This site on glycine cleavage system H protein poses a mixed chemical problem. Acidic side chains and exposed backbone lie beside small hydrophobic patches, so a binder has to replace the water around polar groups while also fitting the greasy spots.

Target: MSIPTDRTYSETHEWLKVEGDVLTIGLTSYAVDQLTDVTFAEMQPVGTEIGAGDSIGEVESVKTSSDVYSPVGGEIIEVNDEVESSPEILNSDPFEAGWLVKIKISDQGSLGDAMDAEAYSASIA

Starting nanobody: QVQLQESGGGLEQAGDSLRLSCAASGLTFSNGARGWFRQAPGKEREFVAYISSFSGRTYYTNSVKGRFTISRDNAKNTVYLQMNSLKPEDTAVYYCARIGQFFDYETGNGGAYWGQGTQVTVSS

The predicted pose of the binder on its target:
């Protein structure tokens, strides 16, 4: 699965897509591959205020778990309910159908330090 | 940066109970998964217990199942380990940790930040 070039990437393996003052976050195919078959996902609810660097949710397989982090602070304004009801979407389509949350940015945090696709691909090689 | 401080260790007799606490502090409220690990003299640090960020899911190493209980109080940003029916083999320095990515429940691999540890000694 190729690494999209229309977004940036964190060291904790979230993909980050900014449109105006809204950040969409999901997990990369690398992160999902480390988890193997995803069986559970739960994000913090719409309306939650988060700080930059906070965990915004958790994803689990049978034997493995990982938090999902946000580089920005702000308010969670959308959550992908399809992923919570059908977590296997993360395995099949992490970059599109597998988006997790949308955040209205109030604190840029470490967003400016995120990697482009080439740098991210090198970091996981 | 989250800072972790364990407390509650001490000298106990076999069969006693003890409750460990782990307070987390930093720039903002920490809501990530937590764990307890322990290291006996001359041995590698081993996983003891895990508690999830949000779901309340817990996992324990086999040697403590039924005796130890991990819990958290998010309002106090504190994690606890209730240790009942203590045995001499529970003697160790106990560390809390903020759990890192891709934590493996079976091997206990994971953990990003460690506290300084608190000594628990159980005499026969």
């Amino acid at each position: 699965m190729s690494i999209p070039t229309d977004r940036t990437y964190s060291e904790t393996h979230e993909w980050l897509k900014v449109e105006g003052d809204v950040l969409t976050i999901g997990l990369t195919s690398y992160a999902v591959d480390q988890l193997t078959d995803v069986t559970f996902a739960e994000m913090q609810p719409v309306g939650t205020e988060i700080g930059a660097g906070d965990s915004i949710g958790e994803v689990e397989s049978v034997k493995t778990s990982s938090d999902v982090y946000s580089p920005v602070g702000g308010e969670i304004i959308e959550v992908n309910d399809e992923v919570e009801s059908s977590p296997e979407i993360l395995n099949s389509d992490p970059f599109e159908a597998g988006w997790l949350v949308k955040i209205k940015i109030s604190d840029q945090g470490s967003l400016g330090d995120a990697m482009d696709a080439e740098a991210y691909s090198a970091s996981i090689a | 940066q989250v800072q972790l401080q364990e407390s509650g260790g001490g000298l106990e007799q076999a069969g006693d109970s003890l409750r460990l606490s782990c307070a987390a502090s930093g720039l903002t409220f920490s809501n990530g998964a937590r764990g307890w690990f322990r290291q006996a003299p001359g041995k590698e640090r081993e996983f003891v217990a895990y508690i999830s960020s949000f779901s309340g899911r817990t996992y324990y190493t086999n040697s403590v199942k039924g005796r130890f209980t991990i819990s958290r109080d998010n309002a106090k940003n504190t994690v606890y380990l209730q240790m009942n029916s203590l045995k001499p083999e529970d003697t160790a320095v106990y560390y809390c940790a903020r759990i890192g990515q891709f934590f493996d429940y079976e091997t206990g691999n994971g953990g990003a930040y460690w506290g300084q540890g608190t000594q628990v000694t159980v005499s026969s």

All structures and outcomes here were computed, with each change judged from a predicted interface and nothing measured. Numbering is sequential along each chain, and every changed residue belongs to the nanobody.

## Design 1

Ser52→Gly + Ser55→Thr + Glu106→Lys altered CDR2 and CDR3. Ser52 had grazed target Glu58, Ser55 had hydrogen-bonded to it and touched Phe40, and Glu106 had rested against target Lys63. The combination was predicted to be tolerated, without gain. Thr55 kept a Glu58 hydrogen bond and reached target Glu42, while Lys106 found no lasting partner. The start remained the running best.

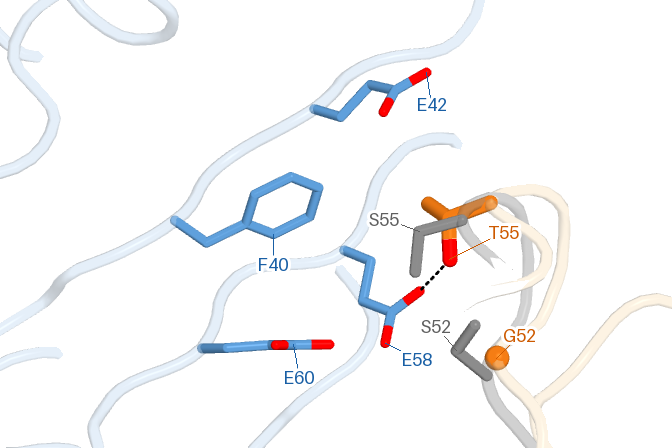
Ser55→Thr + Ser52→Gly near target Phe40, Glu42, Glu58 and Glu60, with old side chains gray, new ones orange and target residues blue. Here and below, any dashes link polar atoms that lie close in one sampled model; the discussion ignores those that don't recur across predictions.

## Design 2

Arg57→Tyr replaced a CDR2 residue that lay against target Phe40 and formed a salt bridge with Glu60. The design ranked worse. Tyrosine only brushed Glu60, suggesting that arginine's long, charged side chain suited this pairing of ring and carboxylate.

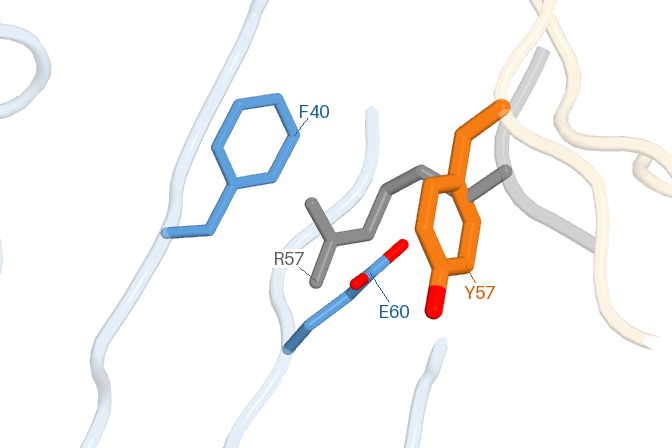
Arg57→Tyr beside target Phe40 and Glu60.

## Design 3

Glu106→Tyr revisited a CDR3 contact with target Lys63. The ranking hardly moved. Tyrosine leaned on the same lysine, so a negative charge seemed unnecessary here.

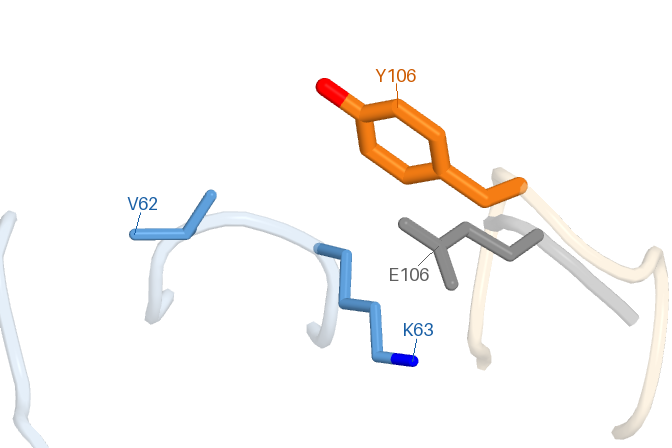
Glu106→Tyr near target Val62 and Lys63.

## Design 4

Gly32→Tyr added a ring in CDR1, where glycine had skimmed target Asp67. This was predicted to be neutral. Tyrosine contacted target Asp54, Ser55 and Tyr69 and hydrogen-bonded to the Gly53 backbone, while nanobody Asn31 switched hydrogen-bond partners. The extra contacts did not earn it a place.

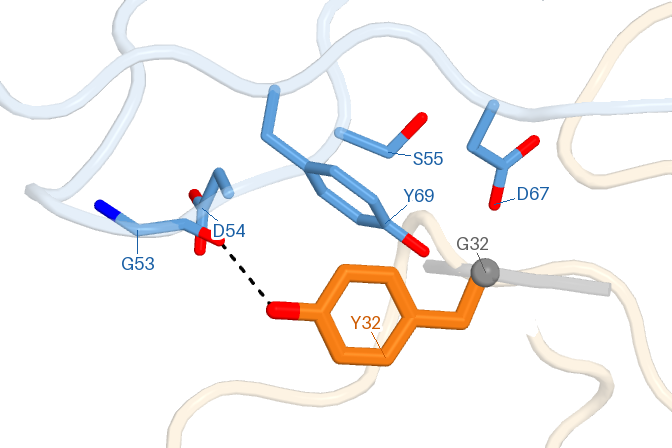
Gly32→Tyr among target Gly53, Asp54, Ser55 and Tyr69.

## Design 5

Thr28→Asn changed a CDR1 residue with no persistent target contact. The design ranked about level with the start. Asparagine only grazed target Gly53 and Asp54, consistent with a peripheral position.

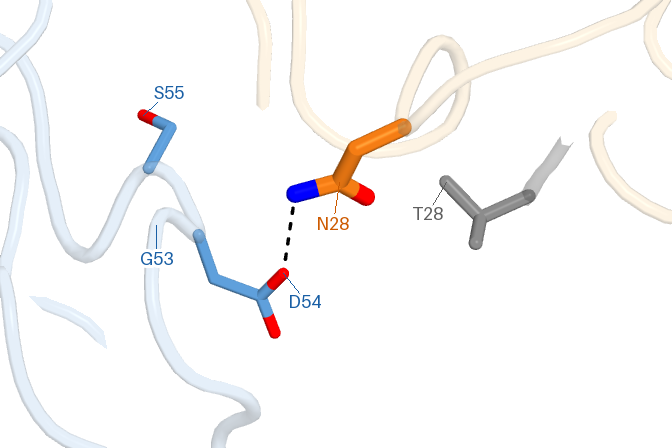
Thr28→Asn near target Gly53, Asp54 and Ser55.

## Design 6

Ser52→Asp + Arg57→Gly + Phe102→Trp altered a light contact with target Glu58, the Glu60 salt bridge, and a CDR3 ring nestled among target His13, Ala31, Gln34 and Leu35. The modelled interface deteriorated sharply, and the nanobody could not be placed reliably. Charge repulsion, the missing salt bridge and crowding were all possible causes.

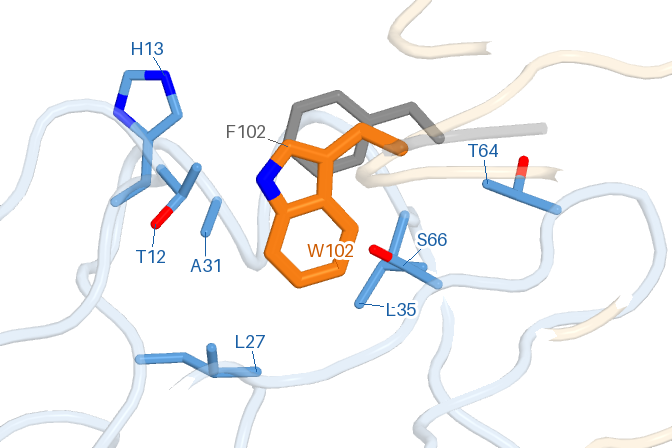
Phe102→Trp with target His13, Ala31 and Leu35.

## Design 7

Asn31→Ser + Arg34→Phe + Tyr105→Arg spanned CDR1 and CDR3. Asn31 had hydrogen-bonded to the backbone of target Ser55, Arg34 had no regular target partner, and Tyr105 had bonded to target Glu60 and lain along Lys63 and Thr64.

The design ranked far better and became the running best. Arg105 kept the main-chain bond to target Lys63 and hydrogen-bonded to Ser65 and the backbone of Ser61, Val62 and Thr64. Ser31 touched target Asp54, and Phe34 stayed off the target. Arginine can donate hydrogen bonds to several carbonyls at once, a plausible explanation, though the three changes were not separated.

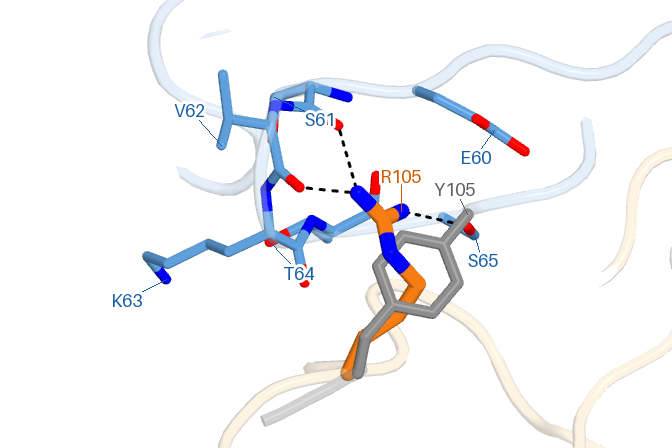
Tyr105→Arg beside the target segment from Glu60 to Ser65.

## Design 8

Gln101→Leu + Gly111→Ala both fell in CDR3. Gln101 had touched target Thr12 and hydrogen-bonded to its backbone, while Gly111 had no stable contact. The pair was predicted to be advantageous and was carried forward. Leucine gave up the hydrogen bond but lay against both Thr12 and target Tyr69. Nonpolar burial may have helped, as may stiffening of the loop by Ala111, which remained off the target.

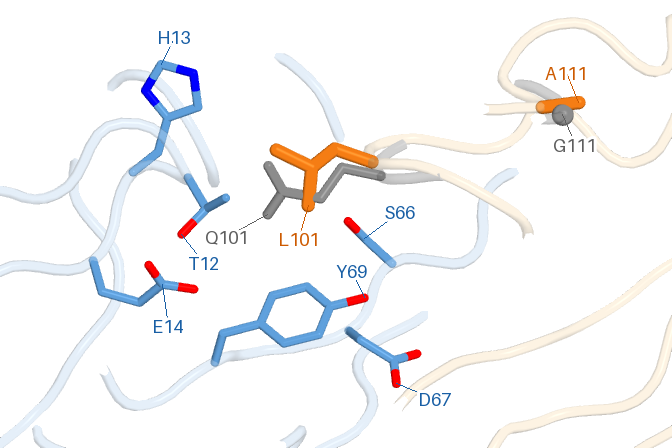
Gln101→Leu + Gly111→Ala, with target Thr12, His13 and Tyr69.

## Design 9

Ser55→Ile + Leu101→Phe + Phe102→Trp enlarged three residues. Ser55 had bonded to target Glu58, Leu101 had touched Thr12 and Tyr69, and Phe102 had occupied the patch around Leu35. Together they were predicted to be very damaging. Ile55 lost the Glu58 hydrogen bonds, Phe101 left Tyr69, and Trp102 no longer met Ala31 or Leu35. The bulkier groups probably fitted poorly, but none could be blamed alone.

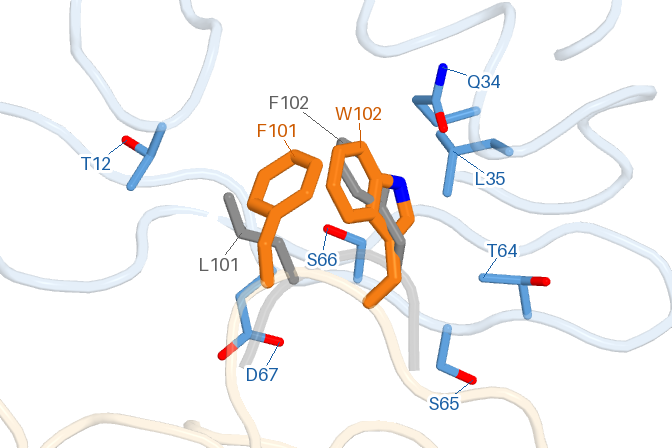
Phe102→Trp + Leu101→Phe near target Thr12, Gln34, Leu35 and Thr64.

## Design 10

Arg105→Thr shortened the residue that bonded along the target's Ser61–Ser65 loop and, in the running best, also formed a salt bridge with Glu60. Predicted binding diminished greatly. Threonine bonded only to the Lys63 backbone. This single change supported the idea that arginine's reach and hydrogen-bond donors mattered.

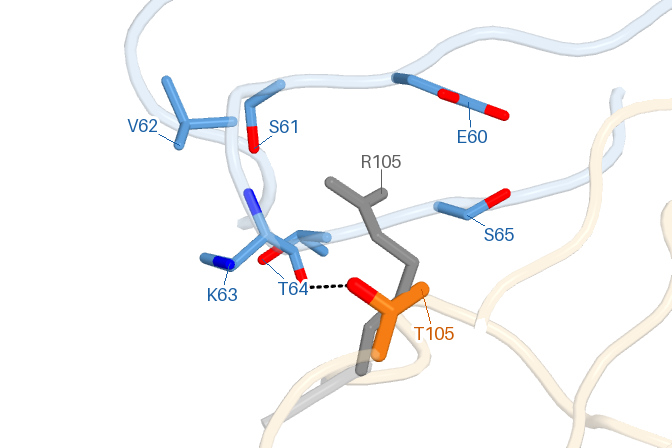
Arg105→Thr alongside target Glu60 through Ser65.

## Design 11

Ile99→Thr made a CDR3 residue polar where it had no sustained target contact. The design ranked worse. Threonine also stayed clear of the target, but nanobody Ser31 lost touch with target Asp54 and Arg105 lost its salt bridge, hinting at an indirect effect on loop shape.

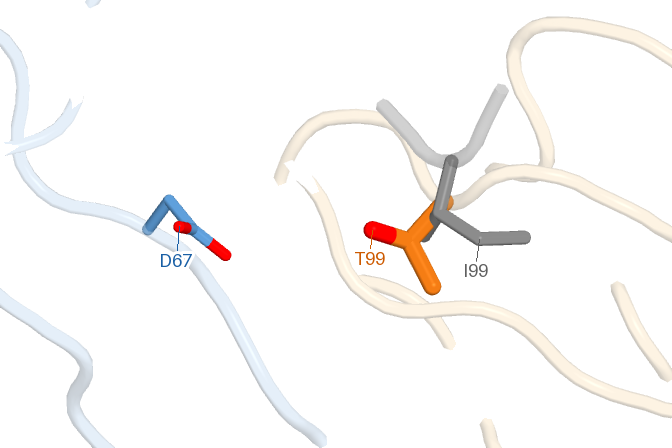
Ile99→Thr with target Asp67.

## Design 12

Ser53→Asp + Arg57→Gly removed a CDR2 hydroxyl bonded to target Glu58 and Asp67, along with the arginine paired with Glu60. The result ranked far worse, with no dependable binding geometry. Adding a carboxylate between acids while deleting a nearby positive charge was probably electrostatically unfavorable.

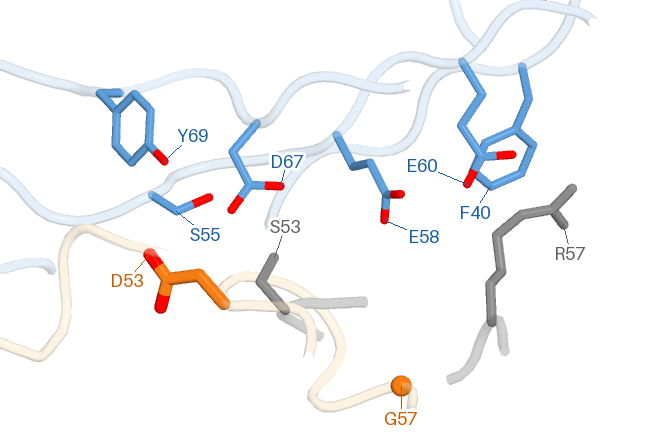
Ser53→Asp + Arg57→Gly near target Phe40, Glu58, Glu60 and Asp67.

## Design 13

Ser31→Met + Phe103→Asn + Arg105→Leu altered the contact with target Asp54, a residue paired through its backbone with Ser65, and the arginine on the Ser61–Ser65 loop. The modelled interface deteriorated badly, and the nanobody shifted. Met31 lost contact, while Asn103 and Leu105 kept their main-chain bonds. Leucine's side chain cannot donate hydrogen bonds, which fitted the threonine result, although the other changes may have contributed.

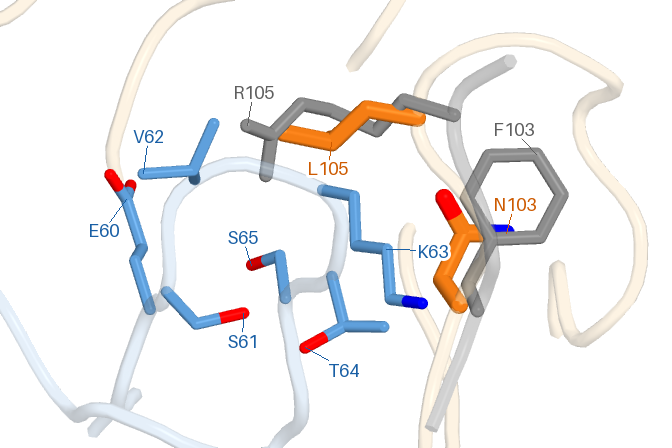
Arg105→Leu + Phe103→Asn along target Glu60 through Ser65.

## Design 14

Ile99→Val trimmed one carbon from a residue that made no steady contact with the target. It ranked far worse. Valine merely grazed target Ser65, so the contacts did not explain the drop. With threonine also faring poorly, isoleucine may have been supporting CDR3 from within.

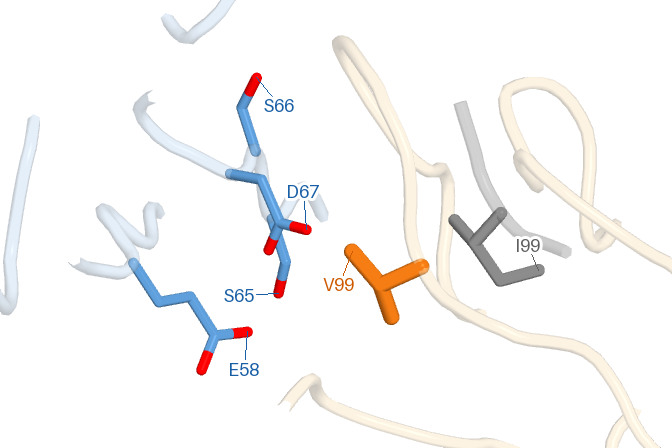
Ile99→Val near target Ser65, Ser66 and Asp67.

## Design 15

Ser31→Arg + Gly32→Ser changed CDR1, where Ser31 had touched target Asp54 and Gly32 had brushed Asp67 and Tyr69. The pair was predicted to be damaging. Arg31 gained a salt bridge with Asp54 and a bond to the target's Glu49 backbone, while Ser32 had no lasting contact. The new ion pair was not enough, perhaps because exposed salt bridges compete with water.

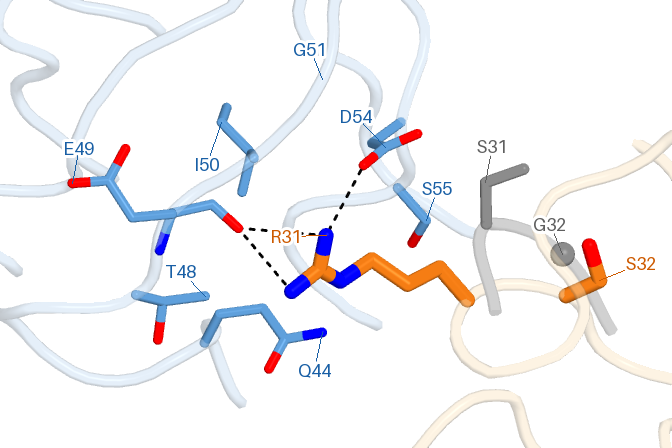
Ser31→Arg + Gly32→Ser near target Glu49, Asp54 and Ser55.

## Design 16

Gly32→Asn put an amide on the glycine lying near target Asp67 and Tyr69. The modelled interface improved, making this the running best. Asparagine only skimmed Tyr69, but nanobody Ser31 gained a hydrogen bond to the backbone of target Ser55. Arg105 lost its Glu60 salt bridge, which was apparently dispensable. A subtle adjustment of CDR1 was possible, but the contacts gave no firm explanation.

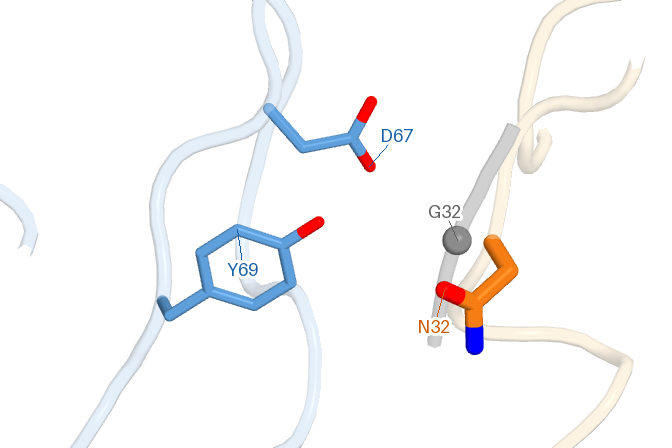
Gly32→Asn beside target Asp67 and Tyr69.

## Design 17

Phe102→His changed the ring seated against target His13, Ala31, Gln34 and Leu35. It was predicted to diminish binding. Histidine kept Gln34, Leu35 and a backbone bond to target Ser66 but lost His13 and Ala31. The smaller, more polar ring probably filled the patch less well.

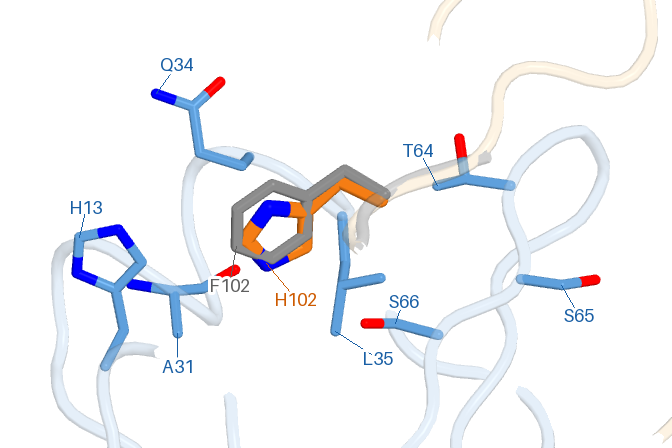
Phe102→His among target His13, Ala31, Gln34 and Leu35.

## What the predictions favor

Design 16 was the overall best, ranking far above the start with a confidently predicted interface. It carried Asn31→Ser + Gly32→Asn + Arg34→Phe + Gln101→Leu + Tyr105→Arg + Gly111→Ala.

Final nanobody: QVQLQESGGGLEQAGDSLRLSCAASGLTFSSNAFGWFRQAPGKEREFVAYISSFSGRTYYTNSVKGRFTISRDNAKNTVYLQMNSLKPEDTAVYYCARIGLFFDRETGNGAAYWGQGTQVTVSS

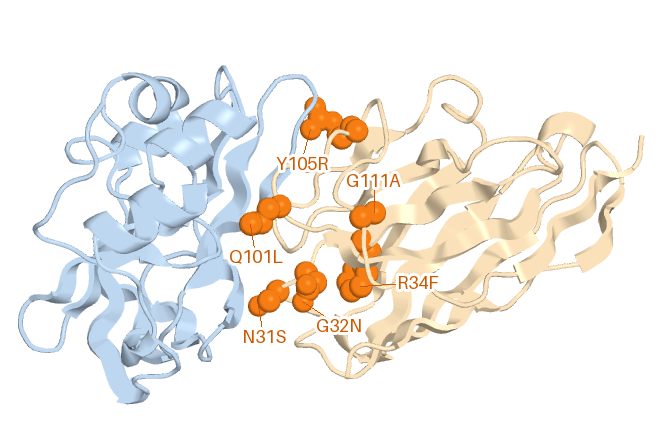
The final complex, with the target pale blue, the nanobody pale orange and side chains that differ from the start as orange spheres.

In CDR3, the predictions favored Arg105 bonding to the target's Ser61–Ser65 loop, Phe102 in the patch by Ala31 and Leu35, and main-chain pairing from nanobody positions 103 and 105. Leu101 against target Thr12 and Tyr69 was favored together with Ala111. In CDR2, they favored keeping Arg57 across target Phe40 and Glu60, with small hydroxyl side chains at 53 and 55 facing Glu58. In CDR1, Ser31 with Asn32 did best, while positions 28 and 106 tolerated the changes tried.

The models argued against shorter side chains at 105, histidine at 102, and replacing Ile99 with threonine or valine, despite its lack of target contact. Added acids in CDR2 and bulkier rings at 101 and 102 also looked worth avoiding, though they were tested only in combinations.